Biochemist: What surface does this minibinder cover on its target, a lipocalin-like domain-containing protein from Parabacteroides?

Structural biologist: Mostly the face of a beta sheet and its neighbouring loops, with aromatic, aliphatic and charged side chains. All structures and binding effects here are predicted by computation, not measured.

Biochemist: The target sequence is MFGKWQLQKVEASGNVQNVDTVYFNFEHSLFMYQVYVTEIDSFRHQYGYNTLEGEKTLLLELENDPRPISKFLPYTDWNSSKQTYTIDKLESKQLILSREGKTYTFRKF

The starting binder is MKKIFLVSVPKKDKEKFRELLEELKKENDGFEYVFSAEDPENKNVLVEVSVDGSDIDKDAFKISDNTIVLEFEV

A model of the two together, with the target as the first chain:
Amino acid sequence: MFGKWQLQKVEASGNVQNVDTVYFNFEHSLFMYQVYVTEIDSFRHQYGYNTLEGEKTLLLELENDPRPISKFLPYTDWNSSKQTYTIDKLESKQLILSREGKTYTFRKF
Amino acid sequence: MKKIFLVSVPKKDKEKFRELLEELKKENDGFEYVFSAEDPENKNVLVEVSVDGSDIDKDAFKISDNTIVLEFEV
Repeated sequence: MFGKWQLQKVEASGNVQNVDTVYFNFEHSLFMYQVYVTEIDSFRHQYGYNTLEGEKTLLLELENDPRPISKFLPYTDWNSSKQTYTIDKLESKQLILSREGKTYTFRKF
Repeated sequence: MKKIFLVSVPKKDKEKFRELLEELKKENDGFEYVFSAEDPENKNVLVEVSVDGSDIDKDAFKISDNTIVLEFEV
């Protein structure tokens, strides 16, 4: 999972939303959620940890200090500092995650 | 060009790493850093390093095998 992954689409209930502004970055235990905000032509980011539980459960956590997570969450579809995904596919150039009936397809960046 | 490094450092090495960061800050304009709050259950602390206008790479932050560095552009 090492490296930078760019979100390409989110699928839910037969609907497809194309997205190209969201990046997940992984390095060992580290995780970075990065969003390009087109309205201000700038990135916003929050960092924390990734943990693999079992073979297919990815636990992501964002730190609330020193940067308050409340200022970052509005750029995401997260409602808290922690989120759990199922790893549906992990290949050299494609990562597919799912949670709560949504499927997130990433490409290696 | 601005870069962000997220560095995980063992707690026992925190002060040694702070000394390294202060030396780098003296040598490089646009160098900033901030440590996260320590979690008693974690053996490591996180530090965010922001570099603007310098060509520092992630190897500059590796002080031991237990140091993890993530680099990204903003």

Each mutant is compared with its parent, the best design so far. Take p.Leu46Ala+p.Glu48Trp+p.Leu70Lys. Binder Leu46 lies against target Tyr47 and Tyr49, Glu48 meets target Tyr47 and Arg67, and Leu70 covers target Asn25, Glu27 and Leu30.

Structural biologist: Computed binding goes down, and no reliable complex emerges. Removing two leucines and a salt bridge plausibly weakens the sheet contact, but the effects cannot be separated.

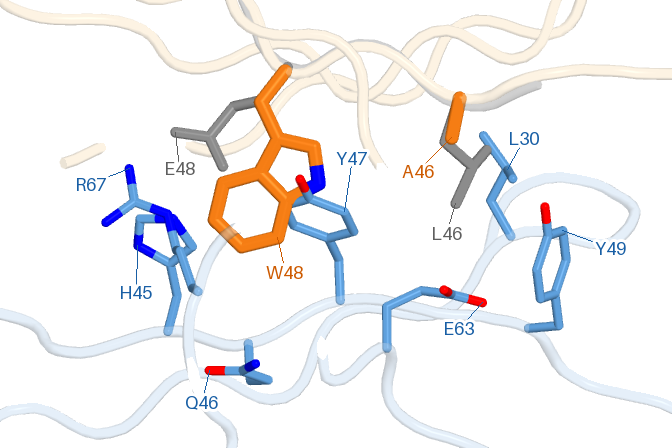
Binder p.Leu46Ala+p.Glu48Trp overlaid on the parent's pose near target Tyr47, Tyr49 and Arg67, with old side chains gray, new ones orange and target residues blue. In every panel, a dashed line is a polar contact in that particular model; the discussion ignores those that don't recur across predictions.

Biochemist: What about p.Ser8Phe+p.Lys58Ile+p.Phe72Tyr+p.Val74Leu? Ser8 touches target Leu30, Lys58 grazes target Glu27, Phe72 meets target Met32 and His45, and Val74 meets target Phe43.

Structural biologist: This mutant is inferior by the score. Its placement is uncertain, so crowding by the larger side chains is only a guess.

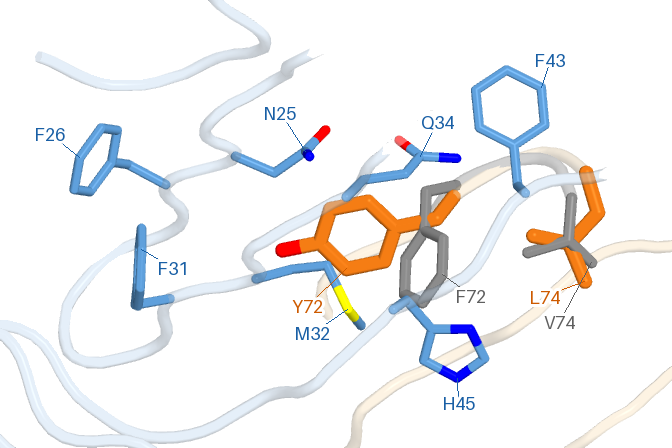
Binder p.Phe72Tyr+p.Val74Leu overlaid on the parent's pose near target Met32, Phe43 and His45.

Biochemist: In p.Asn42Arg, the original loop residue just brushes target Tyr49.

Structural biologist: Predicted affinity rises, making this the parent. Arg42 lies along target Tyr49 and forms a salt bridge with target Glu61, while binder Asn44 gains a hydrogen bond to that tyrosine. Arginine's length and positive charge probably suit an aromatic ring with an acid beside it.

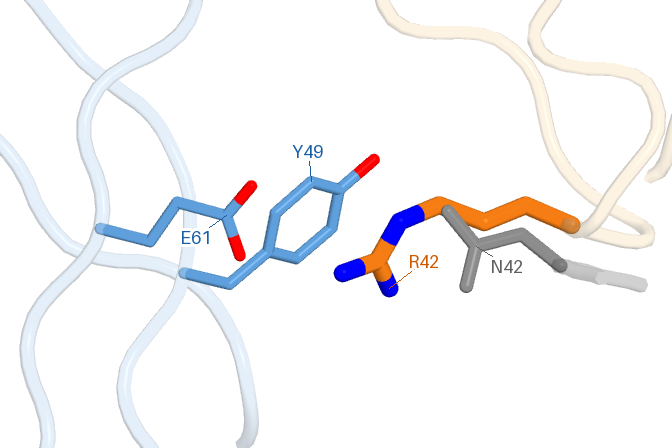
Binder p.Asn42Arg with target Tyr49 and Glu61.

Biochemist: At the C-terminus, p.Glu73Val+p.Val74Asn? Glu73 has a backbone hydrogen bond to target Gln34, and Val74 rests on target Phe43.

Structural biologist: It is a predicted gain, and both replacements carry forward. Val73 only skims target Lys4, and Asn74 still meets target Phe43. Farther off, binder Ser36 gains a hydrogen bond to the backbone of target Asp65, but the local contacts offer no clear explanation.

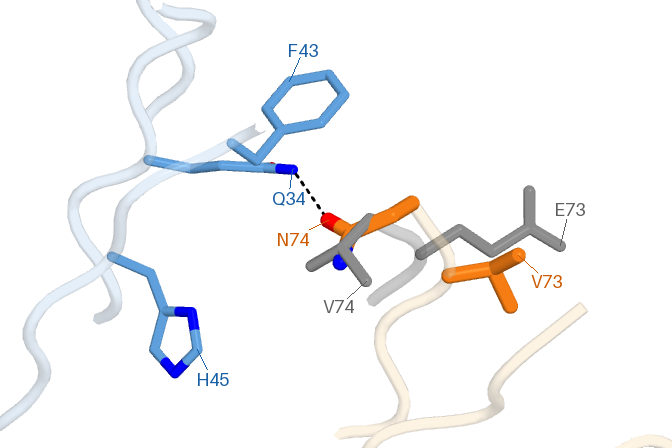
Binder p.Glu73Val+p.Val74Asn near target Gln34, Phe43 and His45.

Biochemist: And p.Ala37Gln+p.Leu70Phe+p.Val73Leu? Ala37 touches target Asp65, Leu70 spans target Asn25, Phe26, Glu27 and Leu30, and Val73 skims target Lys4.

Structural biologist: That is expected to be a weaker binder. Gln37 adds a backbone hydrogen bond to target Asp65 and Leu73 stays peripheral, but Phe70 loses target Phe26 and Leu30. A rigid ring may fit this patch poorly, although it is not tested alone.

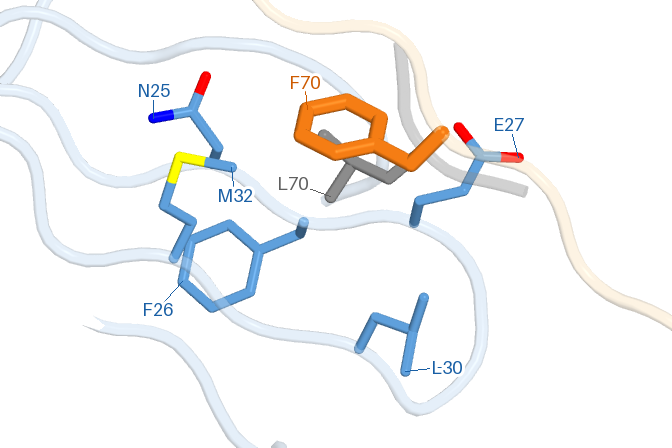
Binder p.Leu70Phe near target Asn25, Phe26, Glu27 and Leu30.

Biochemist: Consider p.Ser36Glu+p.Glu48Asp+p.Phe72Tyr. Ser36 bonds to the backbone of target Asp65, Glu48 engages target His45, Tyr47 and Arg67, and Phe72 meets target Met32 and Gln34.

Structural biologist: Computed binding goes down sharply, with no dependable docking. Glu36 would bring negative charge near target Asp65, and the shorter Asp48 might miss target Arg67, but neither cause is established.

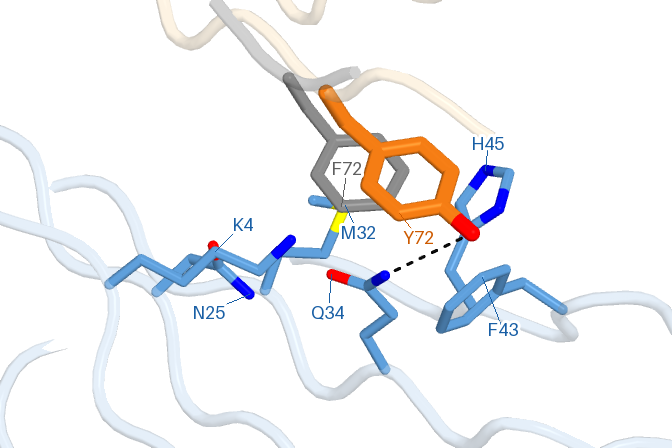
Binder p.Phe72Tyr near target Met32, Gln34 and His45.

Biochemist: How about p.Val51Thr, a strand position with no lasting target contact?

Structural biologist: Predicted affinity holds about level, so the parent stays. Thr51 is similar in shape and also stays clear of the target.

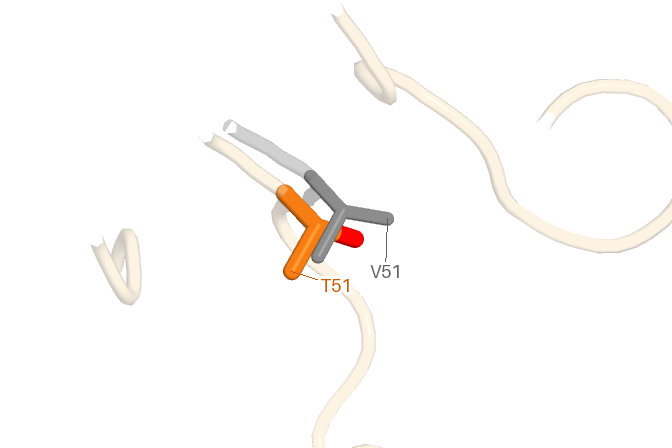
Binder p.Val51Thr, with no target residue close enough to draw.

Biochemist: Then p.Ser36Gly+p.Asp57Arg? Ser36 has its hydrogen bond to target Asp65, while Asp57 makes no regular contact.

Structural biologist: The score is essentially unchanged, and neither is kept. Gly36 merely brushes target Asp65 and Pro66, and Arg57 finds no partner. The serine's hydrogen bond therefore seems dispensable.

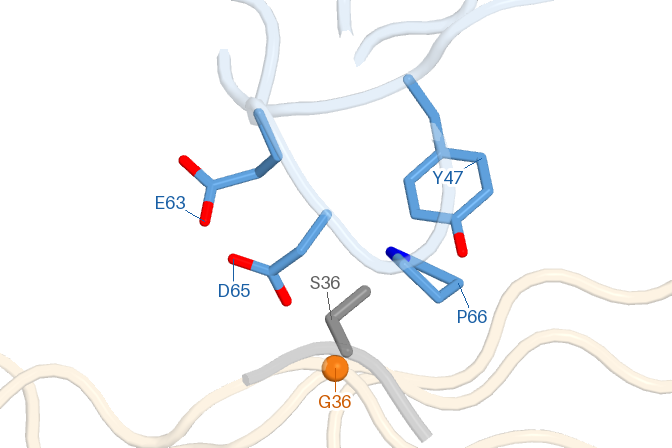
Binder p.Ser36Gly near target Asp65 and Pro66.

Biochemist: What of p.Asn44Thr+p.Asn66Lys+p.Leu70Met? Asn44 hydrogen-bonds to target Tyr49, Asn66 is off the interface, and Leu70 covers target Asn25, Phe26, Glu27 and Leu30.

Structural biologist: Computed binding goes up, and this becomes the parent. Thr44 keeps the hydrogen bond, Lys66 stays away, and Met70 covers the same patch. Flexible methionine may settle in more comfortably, but such similar contacts cannot tell us which replacement helps.

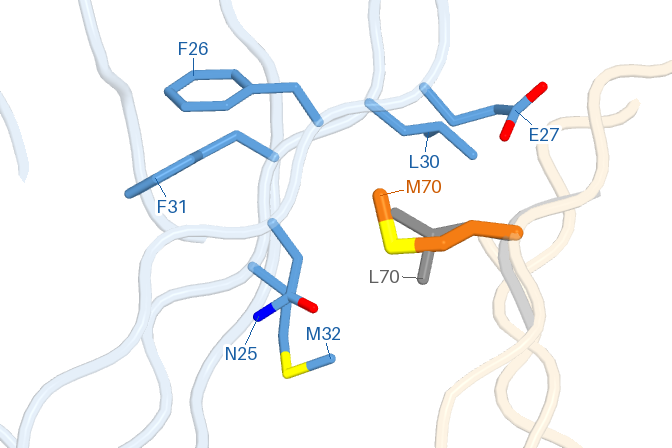
Binder p.Leu70Met near target Asn25, Phe26, Glu27 and Leu30.

Biochemist: Now p.Arg42Val+p.Leu46Trp+p.Glu48Trp+p.Met70Phe. On the target, Arg42 engages Tyr49 and Glu61, Leu46 touches Tyr47, Gly48, Tyr49 and Glu63, Glu48 engages His45, Tyr47 and Arg67, and Met70 covers the Leu30 patch.

Structural biologist: That brings a large predicted loss and no trustworthy complex. Both salt-bridging side chains are gone, and the bulky rings probably crowd the sheet.

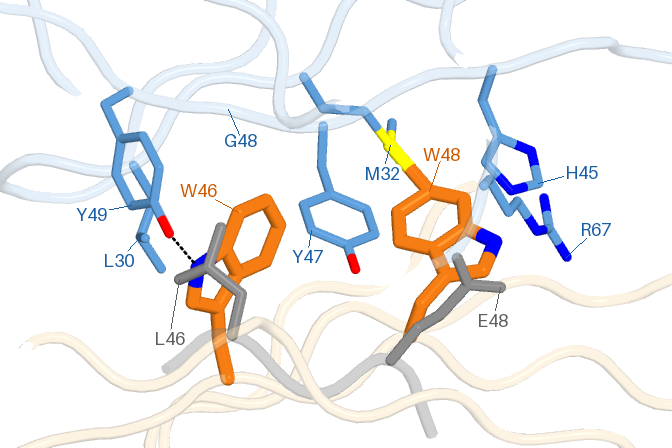
Binder p.Leu46Trp+p.Glu48Trp near target Tyr47, Tyr49 and Arg67.

Biochemist: And p.Ser36Pro+p.Lys66Gly+p.Phe72Tyr? Ser36 now only grazes target Glu63, Asp65 and Pro66, Lys66 has no partner, and Phe72 meets target Met32 and His45.

Structural biologist: Predicted affinity falls. Pro36 touches target Asp65, Gly66 remains apart, and Tyr72 keeps only target Met32. Binder Ala37 loses its packing against target Asp65, and Thr44 its hydrogen bond to target Tyr49, so proline may be disturbing that stretch of backbone.

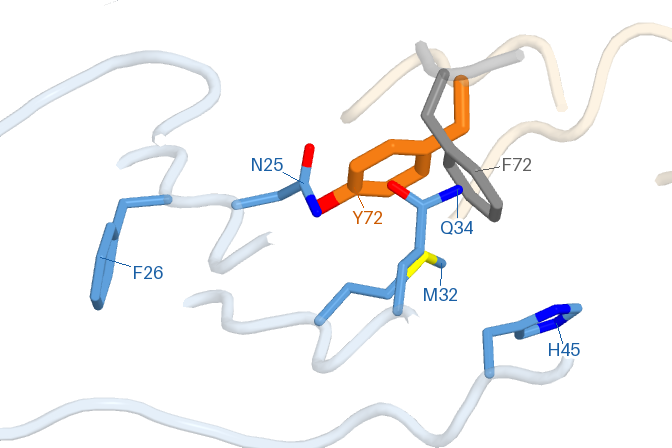
Binder p.Phe72Tyr near target Met32 and His45.

Biochemist: Take p.Glu48Met+p.Val69Arg+p.Met70Tyr. Glu48 engages target His45, Tyr47 and Arg67, Val69 brushes target Glu27, and Met70 covers the target's Leu30 patch.

Structural biologist: It is far inferior by the score, and its position on the target is unresolved. Losing the acid at 48 and placing a ring at 70 are both plausible causes.

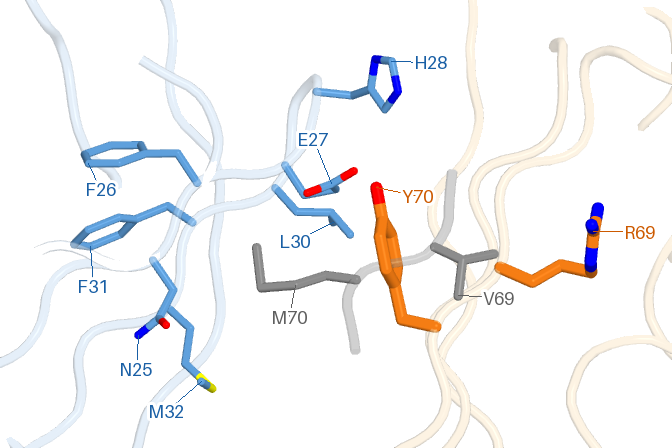
Binder p.Val69Arg+p.Met70Tyr near target Glu27, His28 and Leu30.

Biochemist: How does p.Ser36Gly+p.Ala37Lys+p.Thr67Ile fare? Ser36 grazes the target's acidic loop, Ala37 touches target Asp65 and bonds to it through the backbone, and Thr67 is off the interface.

Structural biologist: It is expected to be a stronger binder, and all three carry forward. Gly36 hardly makes contact, Ile67 stays apart, and Lys37 rests against target Asp65 without that hydrogen bond. Positive charge may suit this loop, though no salt bridge appears and the lysine is not tested alone.

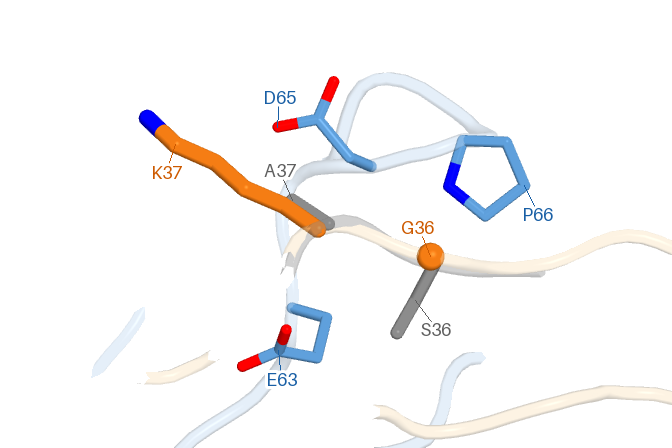
Binder p.Ser36Gly+p.Ala37Lys near target Glu63, Asp65 and Pro66.

Biochemist: What about p.Arg42Gly+p.Glu48Gln? Arg42 lies on target Tyr49 and pairs with target Glu61, while Glu48 meets target His45 and Tyr47 and pairs with target Arg67.

Structural biologist: Predicted affinity falls steeply. Gly42 loses hold of the target, and Gln48 still meets target His45 and Tyr47 but lacks the salt bridge. Losing both charge pairs likely matters, though their shares are unknown.

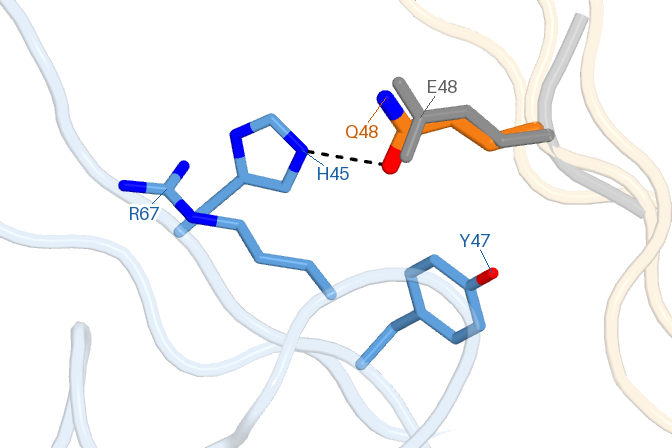
Binder p.Glu48Gln with target His45, Tyr47 and Arg67.

Biochemist: And p.Leu46Arg alone? The leucine sits against target Tyr47, Gly48, Tyr49 and Glu63.

Structural biologist: Computed binding goes down a long way, leaving no credible complex. Despite the nearby glutamate, this site probably needs a compact nonpolar group. Burying a long, charged side chain against the tyrosines would be costly.

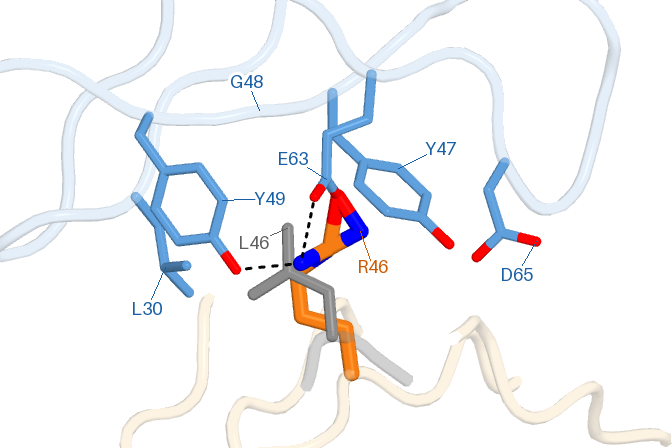
Binder p.Leu46Arg near target Tyr47, Gly48, Tyr49 and Glu63.

Biochemist: Consider p.Ile4Tyr+p.Lys12Glu+p.Asp39Asn+p.Phe72Tyr. Ile4 and Lys12 are off the interface, Asp39 sits near target Glu61 and Glu63, and Phe72 meets target Met32 and His45.

Structural biologist: This mutant is superior by the score and becomes the parent. Asn39 touches target Tyr49 and hydrogen-bonds to target Glu63, so relief of charge repulsion is a likely contributor. Tyr4 and Glu12 stay apart, and Tyr72 retains only target Met32. Since Tyr72 also occurs in losing mutants, its own effect is unclear.

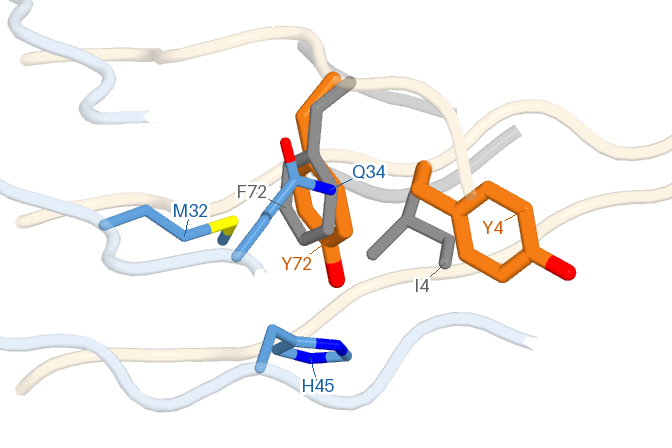
Binder p.Ile4Tyr+p.Phe72Tyr near target Met32, Gln34 and His45.

Biochemist: Then p.Thr44Ile+p.Glu48Asp+p.Lys58Asp? Thr44 hydrogen-bonds to target Tyr49, Glu48 engages target Tyr47 and Arg67, and Lys58 pairs with target Glu27.

Structural biologist: Computed binding is about the same, so the parent stands. Ile44 leans on target Tyr49, Asp48 meets target Tyr47 and hydrogen-bonds to target His45, and Asp58 has no partner. The salt bridges from 48 and 58 vanish, so neither seems essential here, though new contacts may compensate.

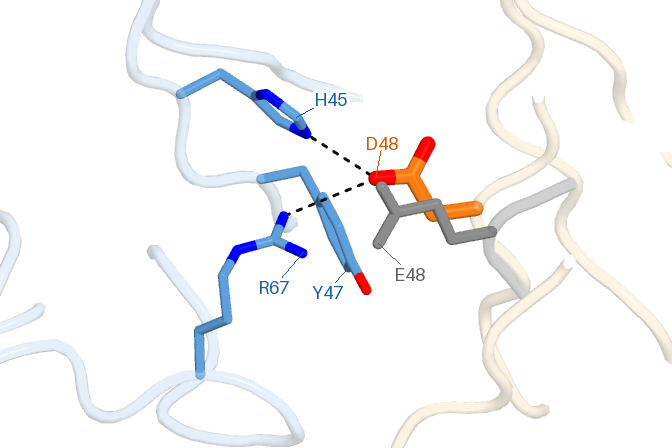
Binder p.Glu48Asp with target His45, Tyr47 and Arg67.

Biochemist: And p.Lys37Asn+p.Leu46Phe+p.Lys58Glu? Lys37 touches target Asp65, Leu46 meets target Leu30, Tyr47, Gly48 and Tyr49, and Lys58 pairs with target Glu27.

Structural biologist: It is a predicted loss, and the parent stays. Asn37 gains a backbone hydrogen bond to target Asp65, Phe46 also reaches target Glu63, and Glu58 loses the salt bridge. Extra contacts need not mean a better fit: the ring may be too bulky, or losing both lysines may hurt near an acidic surface.

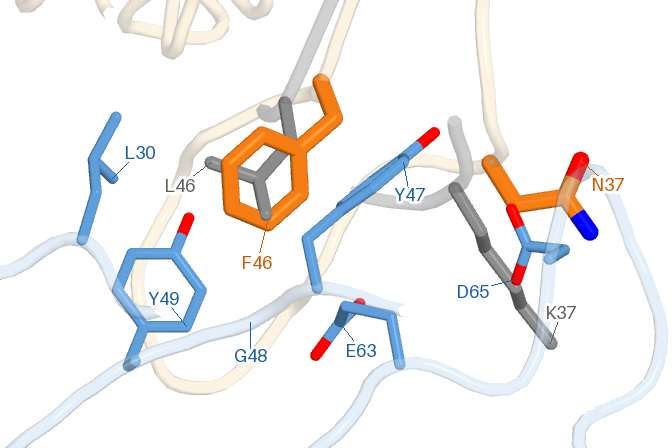
Binder p.Lys37Asn+p.Leu46Phe near target Tyr47, Tyr49, Glu63 and Asp65.

Biochemist: Which design comes out best overall?

Structural biologist: The one produced by p.Ile4Tyr+p.Lys12Glu+p.Asp39Asn+p.Phe72Tyr, with the earlier retained replacements. It is expected to be a much stronger binder than the start, and its interface is modelled with confidence.

Its sequence is MKKYFLVSVPKEDKEKFRELLEELKKENDGFEYVFGKENPERKTVLVEVSVDGSDIDKDAFKISDKIIVMEYVN

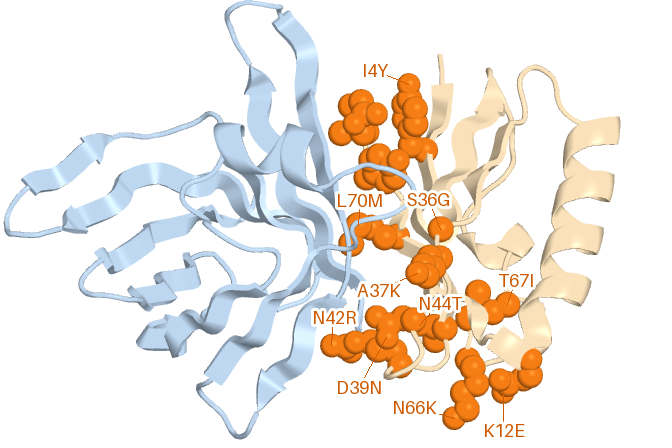
The final complex, with the target pale blue, the binder pale orange and side chains that differ from the start as orange spheres.

Biochemist: So what does this target want from a binder?

Structural biologist: The predictions favor a nonpolar centre of moderately sized side chains. Binder Leu46 sits against target Leu30, Tyr47 and Tyr49, and Met70 against the target's Leu30 patch, supported by binder Leu6 and Ile68, which are never varied.

Around that centre, they favor arginine at binder position 42, reaching target Tyr49 and Glu61, and an acid at 48, near target His45, Tyr47 and Arg67. More tentatively, neutral Asn39 and positive Lys37 suit the target's acidic edge.

They argue against arginine at 46. From combined replacements only, they also discourage rings at 46 or 70, losing the acid at 48, and placing negative charge beside target Glu61, Glu63 and Asp65.